# An Antibody Fv Against a DUF1902 Domain Protein

The target is a DUF1902 domain-containing protein from a Chloroflexota bacterium.

Target sequence: MIVLRLTCSLFWVDVRLREINGRWIASADTPNGPSLGLGERAIDAITGALEPFSSIADELISSLPAWGLDQA

Starting antibody Fv, heavy chain (H:) and light chain (L:), each numbered sequentially: VH: EVQLQQSGGELAKPGASVKMSCKSSGYIFATDFMHWAKQAAGAGLEWIGYINPELGFIAYNAAFKGKATLAADKSSSTAYMAAAALTSEDSAVYYCARESFSEGTYWGQGTTLTVSS VL: DVLMTQAPLTLPVSLGDQASISCRSSQALQTGNIRVDLEWYLQKPGQSPALLIYKASDRASGVPDRFSGSGSGTDFTLKISRVEAEDLGVYYCFQDPNGSATFGGGTKLEIK

Co-folded model of the target and the binder:
Amino acid sequence: MIVLRLTCSLFWVDVRLREINGRWIASADTPNGPSLGLGERAIDAITGALEPFSSIADELISSLPAWGLDQA
Amino acid sequence: EVQLQQSGGELAKPGASVKMSCKSSGYIFATDFMHWAKQAAGAGLEWIGYINPELGFIAYNAAFKGKATLAADKSSSTAYMAAAALTSEDSAVYYCARESFSEGTYWGQGTTLTVSS
Amino acid sequence: DVLMTQAPLTLPVSLGDQASISCRSSQALQTGNIRVDLEWYLQKPGQSPALLIYKASDRASGVPDRFSGSGSGTDFTLKISRVEAEDLGVYYCFQDPNGSATFGGGTKLEIK
């Protein structure tokens, strides 16, 4: 399990990411508790976990290192 | 505050099976993992595996595949670890630990298993 | 599989000393905005392990600021700025890099 710090101009969020049996699970810490994402690729899980951040999720994802995308 | 209450100590004969429990206070979120670890007398901690009780994902340390079986009952907030074909090398204290991203990792008090010939 | 090697195995100290415990992993994660989820635990005599540090450097709730974690890549360090009697016990590092978790072998902090 790794922790990715995703950033934008307003704030940052930590995403926990792990792979289990060919599936990815991601969790983002939000003010209302953890948000879950699942997928066959790491980016799909991360995107799902960032759903509560809505329109700023794209800026957050753009800070993701290429390493995280290559794990998909 | 999260608390984990593990089942009482077990005394078993070689070749038997055992099932021990770990009851968690409070709700287990879909992002939470319940870990199990072994500590033989005078030894360090060995990771056995974990289970995500909500989603049913399970991972094992290769050394414990075929020895240990993890399960959970969401309605009672209880995780289980079973061990089969017991030998004296299985004698140890067994811990559960709840990994929660927002609340940290909490450990149970341990269950002592003694396998005697 | 990732191996976690701790040093020293036994660290004798006097109360008030600074202590330093190392943990080395056999595989490195990339740096940058990747924070390694390396954890440190203290197991006091007769007790269950308790979390001290997570994400390599973040103190768990209620942990005194005399405990500090640092490191990146393969090399991680736990420091205690002034050892107190309640700090005695066995320290373990822990990492789950690939969905298969691993503990270090432990470091026993004891009085000289």

Every structure below is a model and every effect on binding is a computed prediction, not a measurement.

## L:L29F

The first step swapped L:Leu29, in CDR-L1, for phenylalanine. The change is predicted to be tolerated, with no real gain, so the starting design remained the best design so far. L:Leu29 had packed against target Ile2, while L:Phe29 made no lasting contact with the target. That single greasy contact was probably worth little.

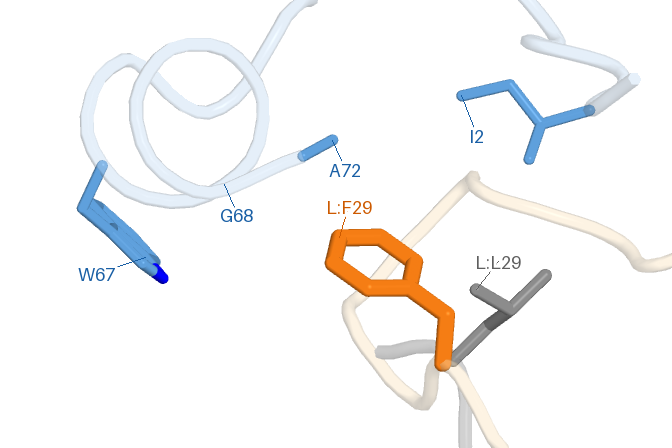
Close-up of L:L29F, with the old side chain in gray, the new one in orange and target residues including Ile2 and Trp67 in blue. Here and below, any dashes link polar atoms that lie close in one sampled model; only those that persist from model to model count as bonds in the text.

## H:F33A

This step cut H:Phe33, in CDR-H1, back to alanine. The swap is predicted to be severely damaging and was dropped. The phenylalanine had lain against target Arg18, Ile20 and Ile25, all on strands. With alanine, the model gave no trustworthy placement at this site. Alanine is probably too small to replace the ring's hydrophobic contact.

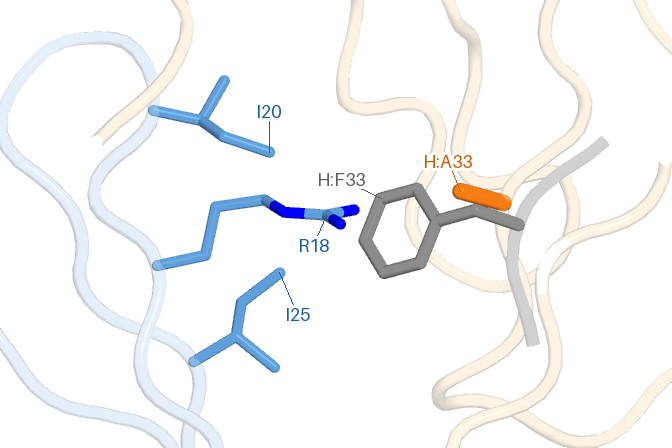
Close-up of H:F33A beside target Arg18, Ile20 and Ile25.

## H:F101Y + L:D37Y + L:D96T

Three swaps were made together, in CDR-H3, CDR-L1 and CDR-L3. The combination is strongly disfavored by the calculation, and none of it was kept. Before the change, H:Phe101 packed on target Asp14, Arg16, Ala28 and Asp29, and L:Asp37 on target Met1 and Val3. L:Asp96 touched Met1 and shared a backbone-to-backbone hydrogen bond with it. None of the three new residues could be placed reliably, so the contacts neither explain the loss nor show which swap caused it.

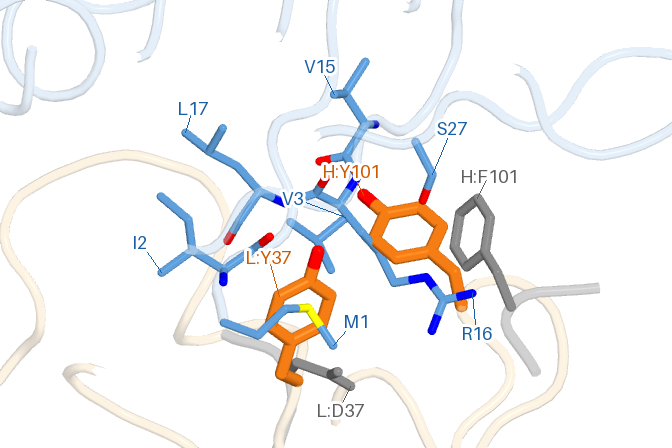
Close-up of H:F101Y and L:D37Y, laid onto the earlier design's pose, near target Met1, Val3, Arg16 and Ser27.

## L:D96Y + L:P97V

Two neighbors in CDR-L3 changed at once. The pair is predicted to be highly damaging, and the best design so far stood unchanged. L:Asp96 had held target Met1 through packing and a backbone-to-backbone hydrogen bond, whereas L:Pro97 had only grazed it. Neither replacement settled into a dependable position. Loss of the negative charge at L:96 may have contributed, but the two swaps were not separated.

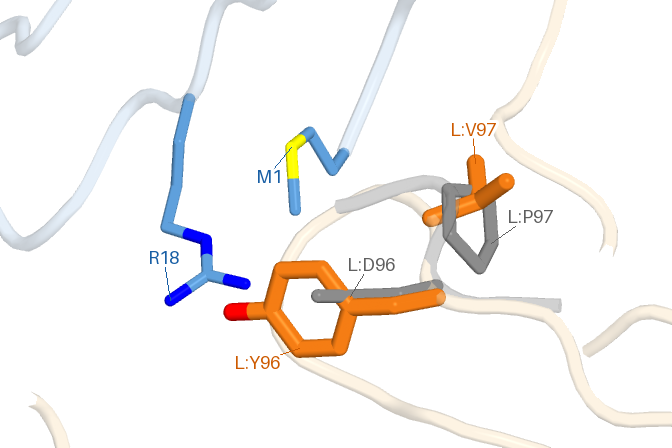
Close-up of L:D96Y and L:P97V near target Met1 and Arg18.

## H:E99W + L:D37M + L:K55Y

Here three charged residues, in CDR-H3, CDR-L1 and CDR-L2, gave way to uncharged ones. The predicted effect is strongly negative, and the swaps were discarded. H:Glu99 had formed salt bridges with target Arg16 and Arg18, and L:Lys55 one with target Asp14 while packing on Val3. L:Asp37 had packed on Met1 and Val3. The new residues had no reliable placement. Losing the charge pairs is a likely factor, though no single swap can be blamed.

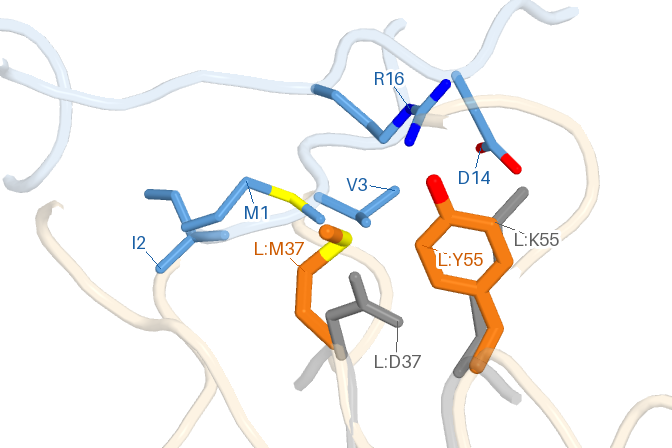
Close-up of L:D37M and L:K55Y, laid onto the earlier design's pose, near target Met1, Val3, Asp14 and Arg16.

## H:F57I + L:I34W

This step paired a swap in CDR-H2 with one in CDR-L1. Together they are predicted to bind worse, and neither was retained. H:Phe57 had packed on target Ile20, and L:Ile34 on target Leu4, Pro65 and Trp67. Both replacements are hydrophobic but differ in size from the originals, so a poorer fit is plausible. The model placed neither with confidence, and their effects cannot be told apart.

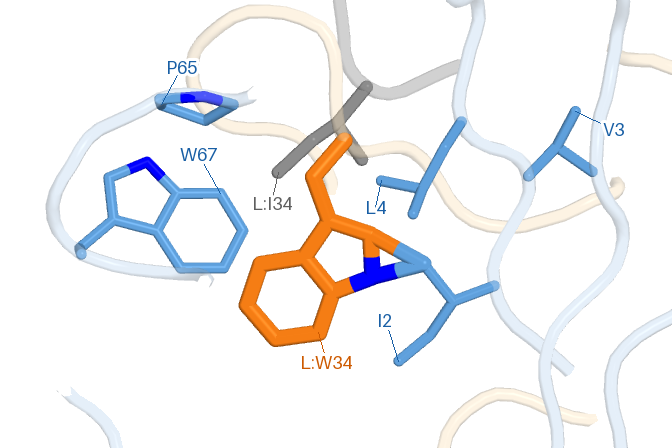
Close-up of L:I34W near target Leu4, Pro65 and Trp67.

## H:F101Y

The CDR-H3 swap from phenylalanine to tyrosine was now made alone. It is predicted to be advantageous, and it became part of the best design so far. H:Tyr101 still packed on target Arg16, Ala28 and Asp29, and added contacts with Ser27 and Pro34. It also hydrogen-bonded to Asp29, including its backbone. H:Phe29 lost its contact with Pro34. The added hydroxyl, able to bond with polar Asp29, may explain the gain.

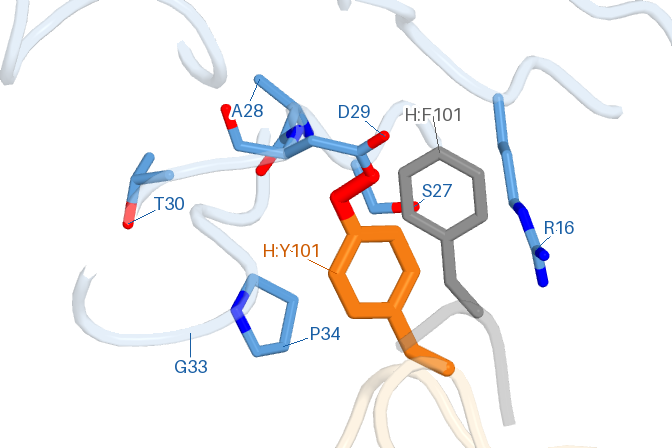
Close-up of H:F101Y near target Arg16, Ser27, Ala28, Asp29 and Pro34.

## H:F33W + L:R35F

Two CDR1 swaps, one per chain, were added to that design. The pair is predicted to bind better and was carried forward. H:Trp33 packed on the same target residues as H:Phe33 had: Arg18, Ile20 and Ile25. L:Arg35 had sat close to target Arg5, which carries the same charge. L:Phe35 packed on Arg5 and Val3 instead, keeping the backbone-to-backbone hydrogen bond with Val3. Relief of that repulsion is a reasonable inference, but the two contributions were not isolated.

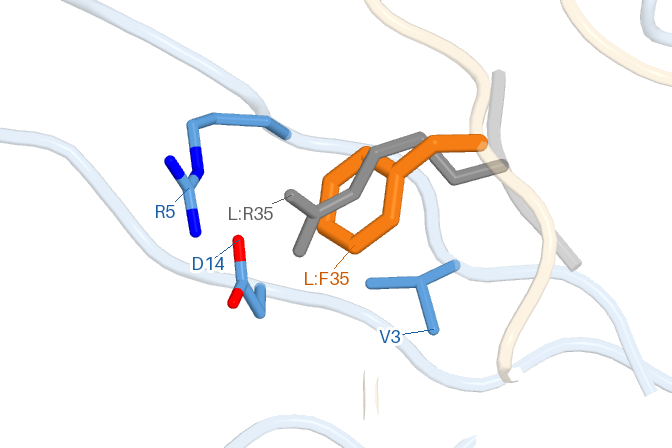
Close-up of L:R35F near target Val3, Arg5 and Asp14.

## H:T31V

In CDR-H1, threonine was exchanged for the similarly sized valine. This is predicted to be tolerated without improvement, so H:Thr31 stayed. The threonine had packed on target Pro34, and the valine reached Ser27 and Leu36 as well. Elsewhere, H:Leu55 lost its contact with Leu36's neighbor on the strand, Leu38. That loss may have offset the extra packing.

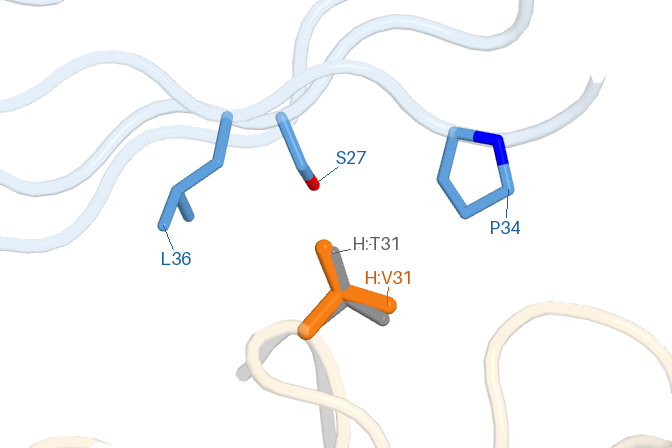
Close-up of H:T31V near target Ser27, Pro34 and Leu36.

## H:E99T

This step replaced the CDR-H3 glutamate with threonine, and nothing else. The swap is predicted to destabilize the complex severely, and it was rejected. H:Glu99 had formed a salt bridge with target Arg18, while H:Thr99 made no steady contact. New interactions elsewhere, including a hydrogen bond from H:Tyr50 to Arg18, did not compensate. Uncharged threonine cannot form the salt bridge, which probably accounts for much of the loss.

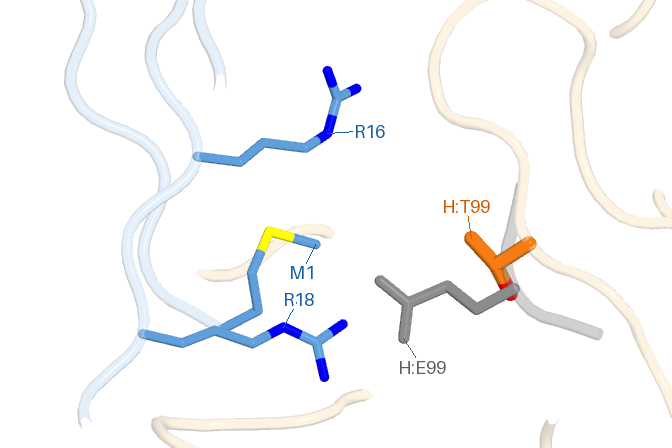
Close-up of H:E99T near target Met1, Arg16 and Arg18.

## H:Y101L

Leucine took the place of the CDR-H3 tyrosine. The calculation found the change neutral, and the tyrosine was kept. H:Leu101 packed on the same target residues, Arg16, Ser27, Ala28, Asp29 and Pro34, but lost the hydrogen bond to Asp29's backbone. Retained hydrophobic packing may have covered for the missing bond.

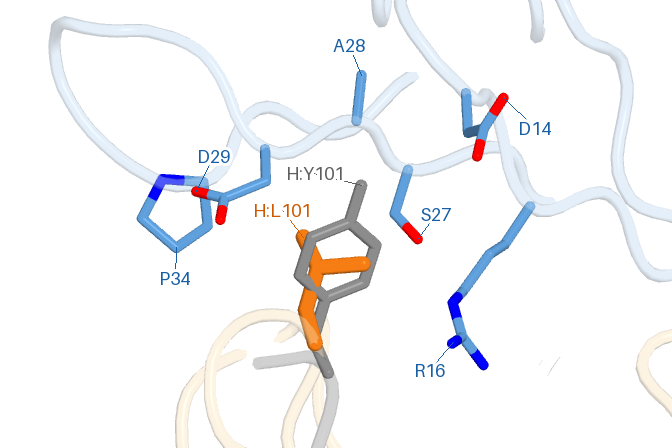
Close-up of H:Y101L near target Asp14, Arg16, Ser27, Asp29 and Pro34.

## H:W33F + H:Y101F

Both heavy-chain positions returned to phenylalanine together. The double swap is predicted to bind worse and was not adopted. H:Phe33 kept the contacts with target Arg18, Ile20 and Ile25. H:Phe101 touched Met1, Arg16 and Ser27, and its backbone hydrogen-bonded to Arg16, but its contacts with Ala28, Asp29 and Pro34 were gone. That reduced contact may matter, although the smaller ring at H:33 could contribute too.

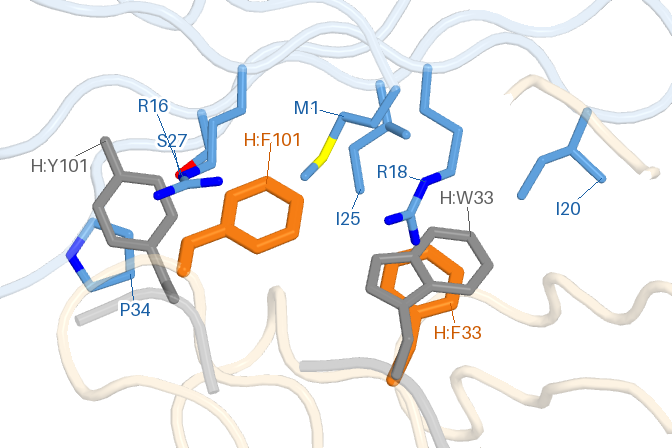
Close-up of H:W33F and H:Y101F near target Arg16, Arg18, Ile20, Ile25 and Pro34.

## L:D37Y + L:A56I + L:D96E

Three light-chain swaps, in CDR-L1, CDR-L2 and CDR-L3, arrived together. The set is predicted to be advantageous and became the best design so far. L:Tyr37 packed on target Val3 and Arg16 and hydrogen-bonded to Asp14, where L:Asp37 had packed only on Met1. L:Glu96 kept its predecessor's hydrogen bonds with Met1 and added a salt bridge with Arg18. Position L:56 had no steady target contact before or after. The new charge pair is a plausible source of the gain, but the shares remain unresolved.

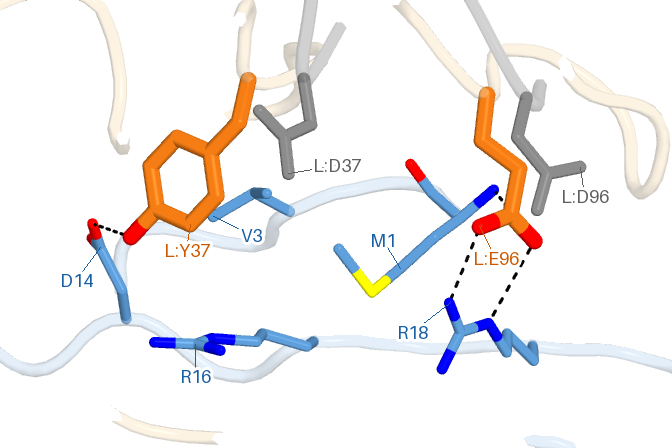
Close-up of L:D37Y and L:D96E near target Met1, Val3, Asp14, Arg16 and Arg18.

## H:I58V

The CDR-H2 isoleucine was trimmed to valine. The effect is predicted to be negligible, and the isoleucine remained. H:Ile58 had only brushed target Ile20 and Asn21, and H:Val58 only brushed Ile20. With so little contact at stake, a neutral result is unsurprising.

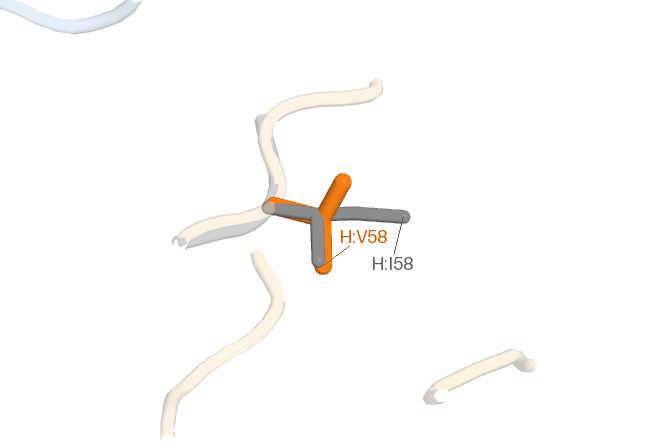
Close-up of H:I58V, with no target residue near enough to be drawn.

## H:S100G

Glycine replaced serine in CDR-H3. This too is predicted to be tolerated, with no advantage to carry forward. Neither residue held a steady contact with the target. H:Leu55 gained packing on Leu36, yet the overall prediction barely moved.

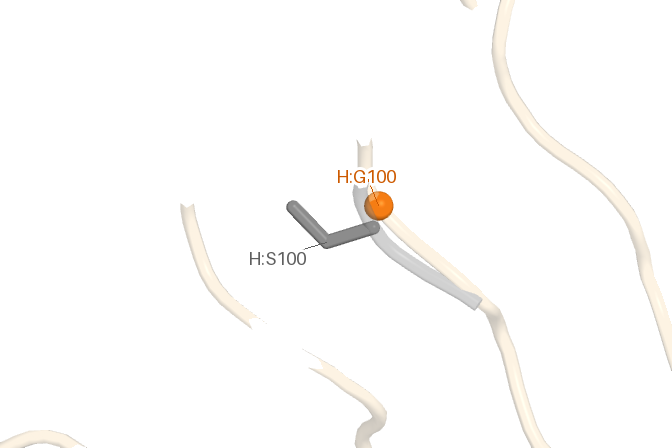
Close-up of H:S100G, with no target residue near enough to be drawn.

## H:Y101F

Phenylalanine was tried once more at H:101, this time alone. The calculation again showed no clear difference, and the tyrosine stayed. H:Tyr101 had packed on target Arg16, Asp29 and Pro34 and hydrogen-bonded to Asp29. H:Phe101 lost that bond but also packed on Ser27 and Ala28, and its backbone hydrogen-bonded to Arg16. These gains may have balanced the loss.

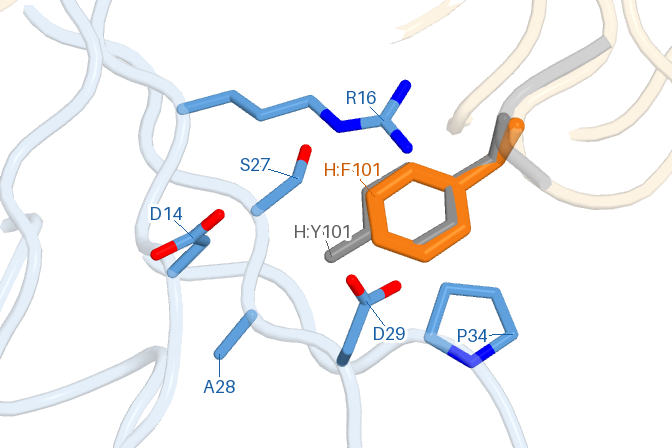
Close-up of H:Y101F near target Arg16, Ser27, Ala28, Asp29 and Pro34.

## The best design overall

The best design overall is the one reached with L:D37Y + L:A56I + L:D96E. It also carries H:F101Y, H:F33W and L:R35F, and is predicted to bind far better than the starting Fv.

Final antibody Fv: VH: EVQLQQSGGELAKPGASVKMSCKSSGYIFATDWMHWAKQAAGAGLEWIGYINPELGFIAYNAAFKGKATLAADKSSSTAYMAAAALTSEDSAVYYCARESYSEGTYWGQGTTLTVSS VL: DVLMTQAPLTLPVSLGDQASISCRSSQALQTGNIFVYLEWYLQKPGQSPALLIYKISDRASGVPDRFSGSGSGTDFTLKISRVEAEDLGVYYCFQEPNGSATFGGGTKLEIK

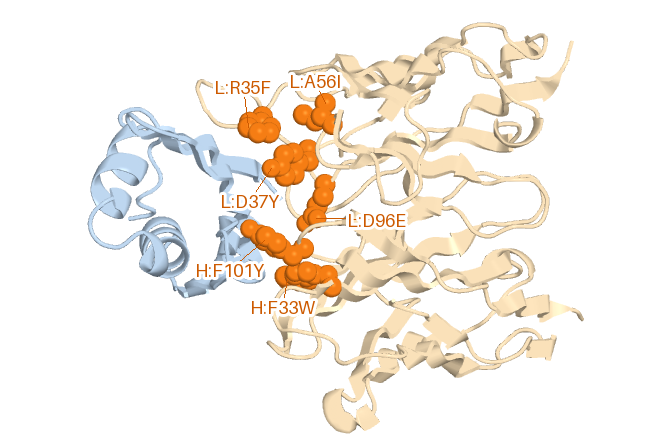
The whole final complex, with the target in pale blue, the binder in pale orange and the side chains that differ from the start as orange spheres.

## What this target wants from a binder

The predictions favor a large aromatic residue at H:33, against target Arg18, Ile20 and Ile25. Alanine there was severely damaging. Tryptophan may be better than phenylalanine, but it was never tested apart from other swaps.

They also favor a negative charge at H:99 to pair with Arg18, since threonine alone was costly. An acid at L:96 looks useful beside Met1 and Arg18, with glutamate present in the best design, though every test there was a combination.

H:101 calls for a side chain that packs near Arg16, Asp29 and Pro34. Tyrosine improved on phenylalanine early, yet leucine and phenylalanine were later tolerated, so its hydroxyl is not a firm requirement. At L:35, an aromatic residue seems preferable to a positive charge facing Arg5. Tyrosine at L:37 appeared in both a failed and a successful combination, so its value may depend on its surroundings.

H:Phe57, L:Ile34 and L:Lys55 are sensibly kept, although their replacements were tested only in groups. L:29, H:31, H:58 and H:100 tolerated the modest swaps tried. What the predictions advise against most clearly is shrinking H:33 or removing the charge at H:99.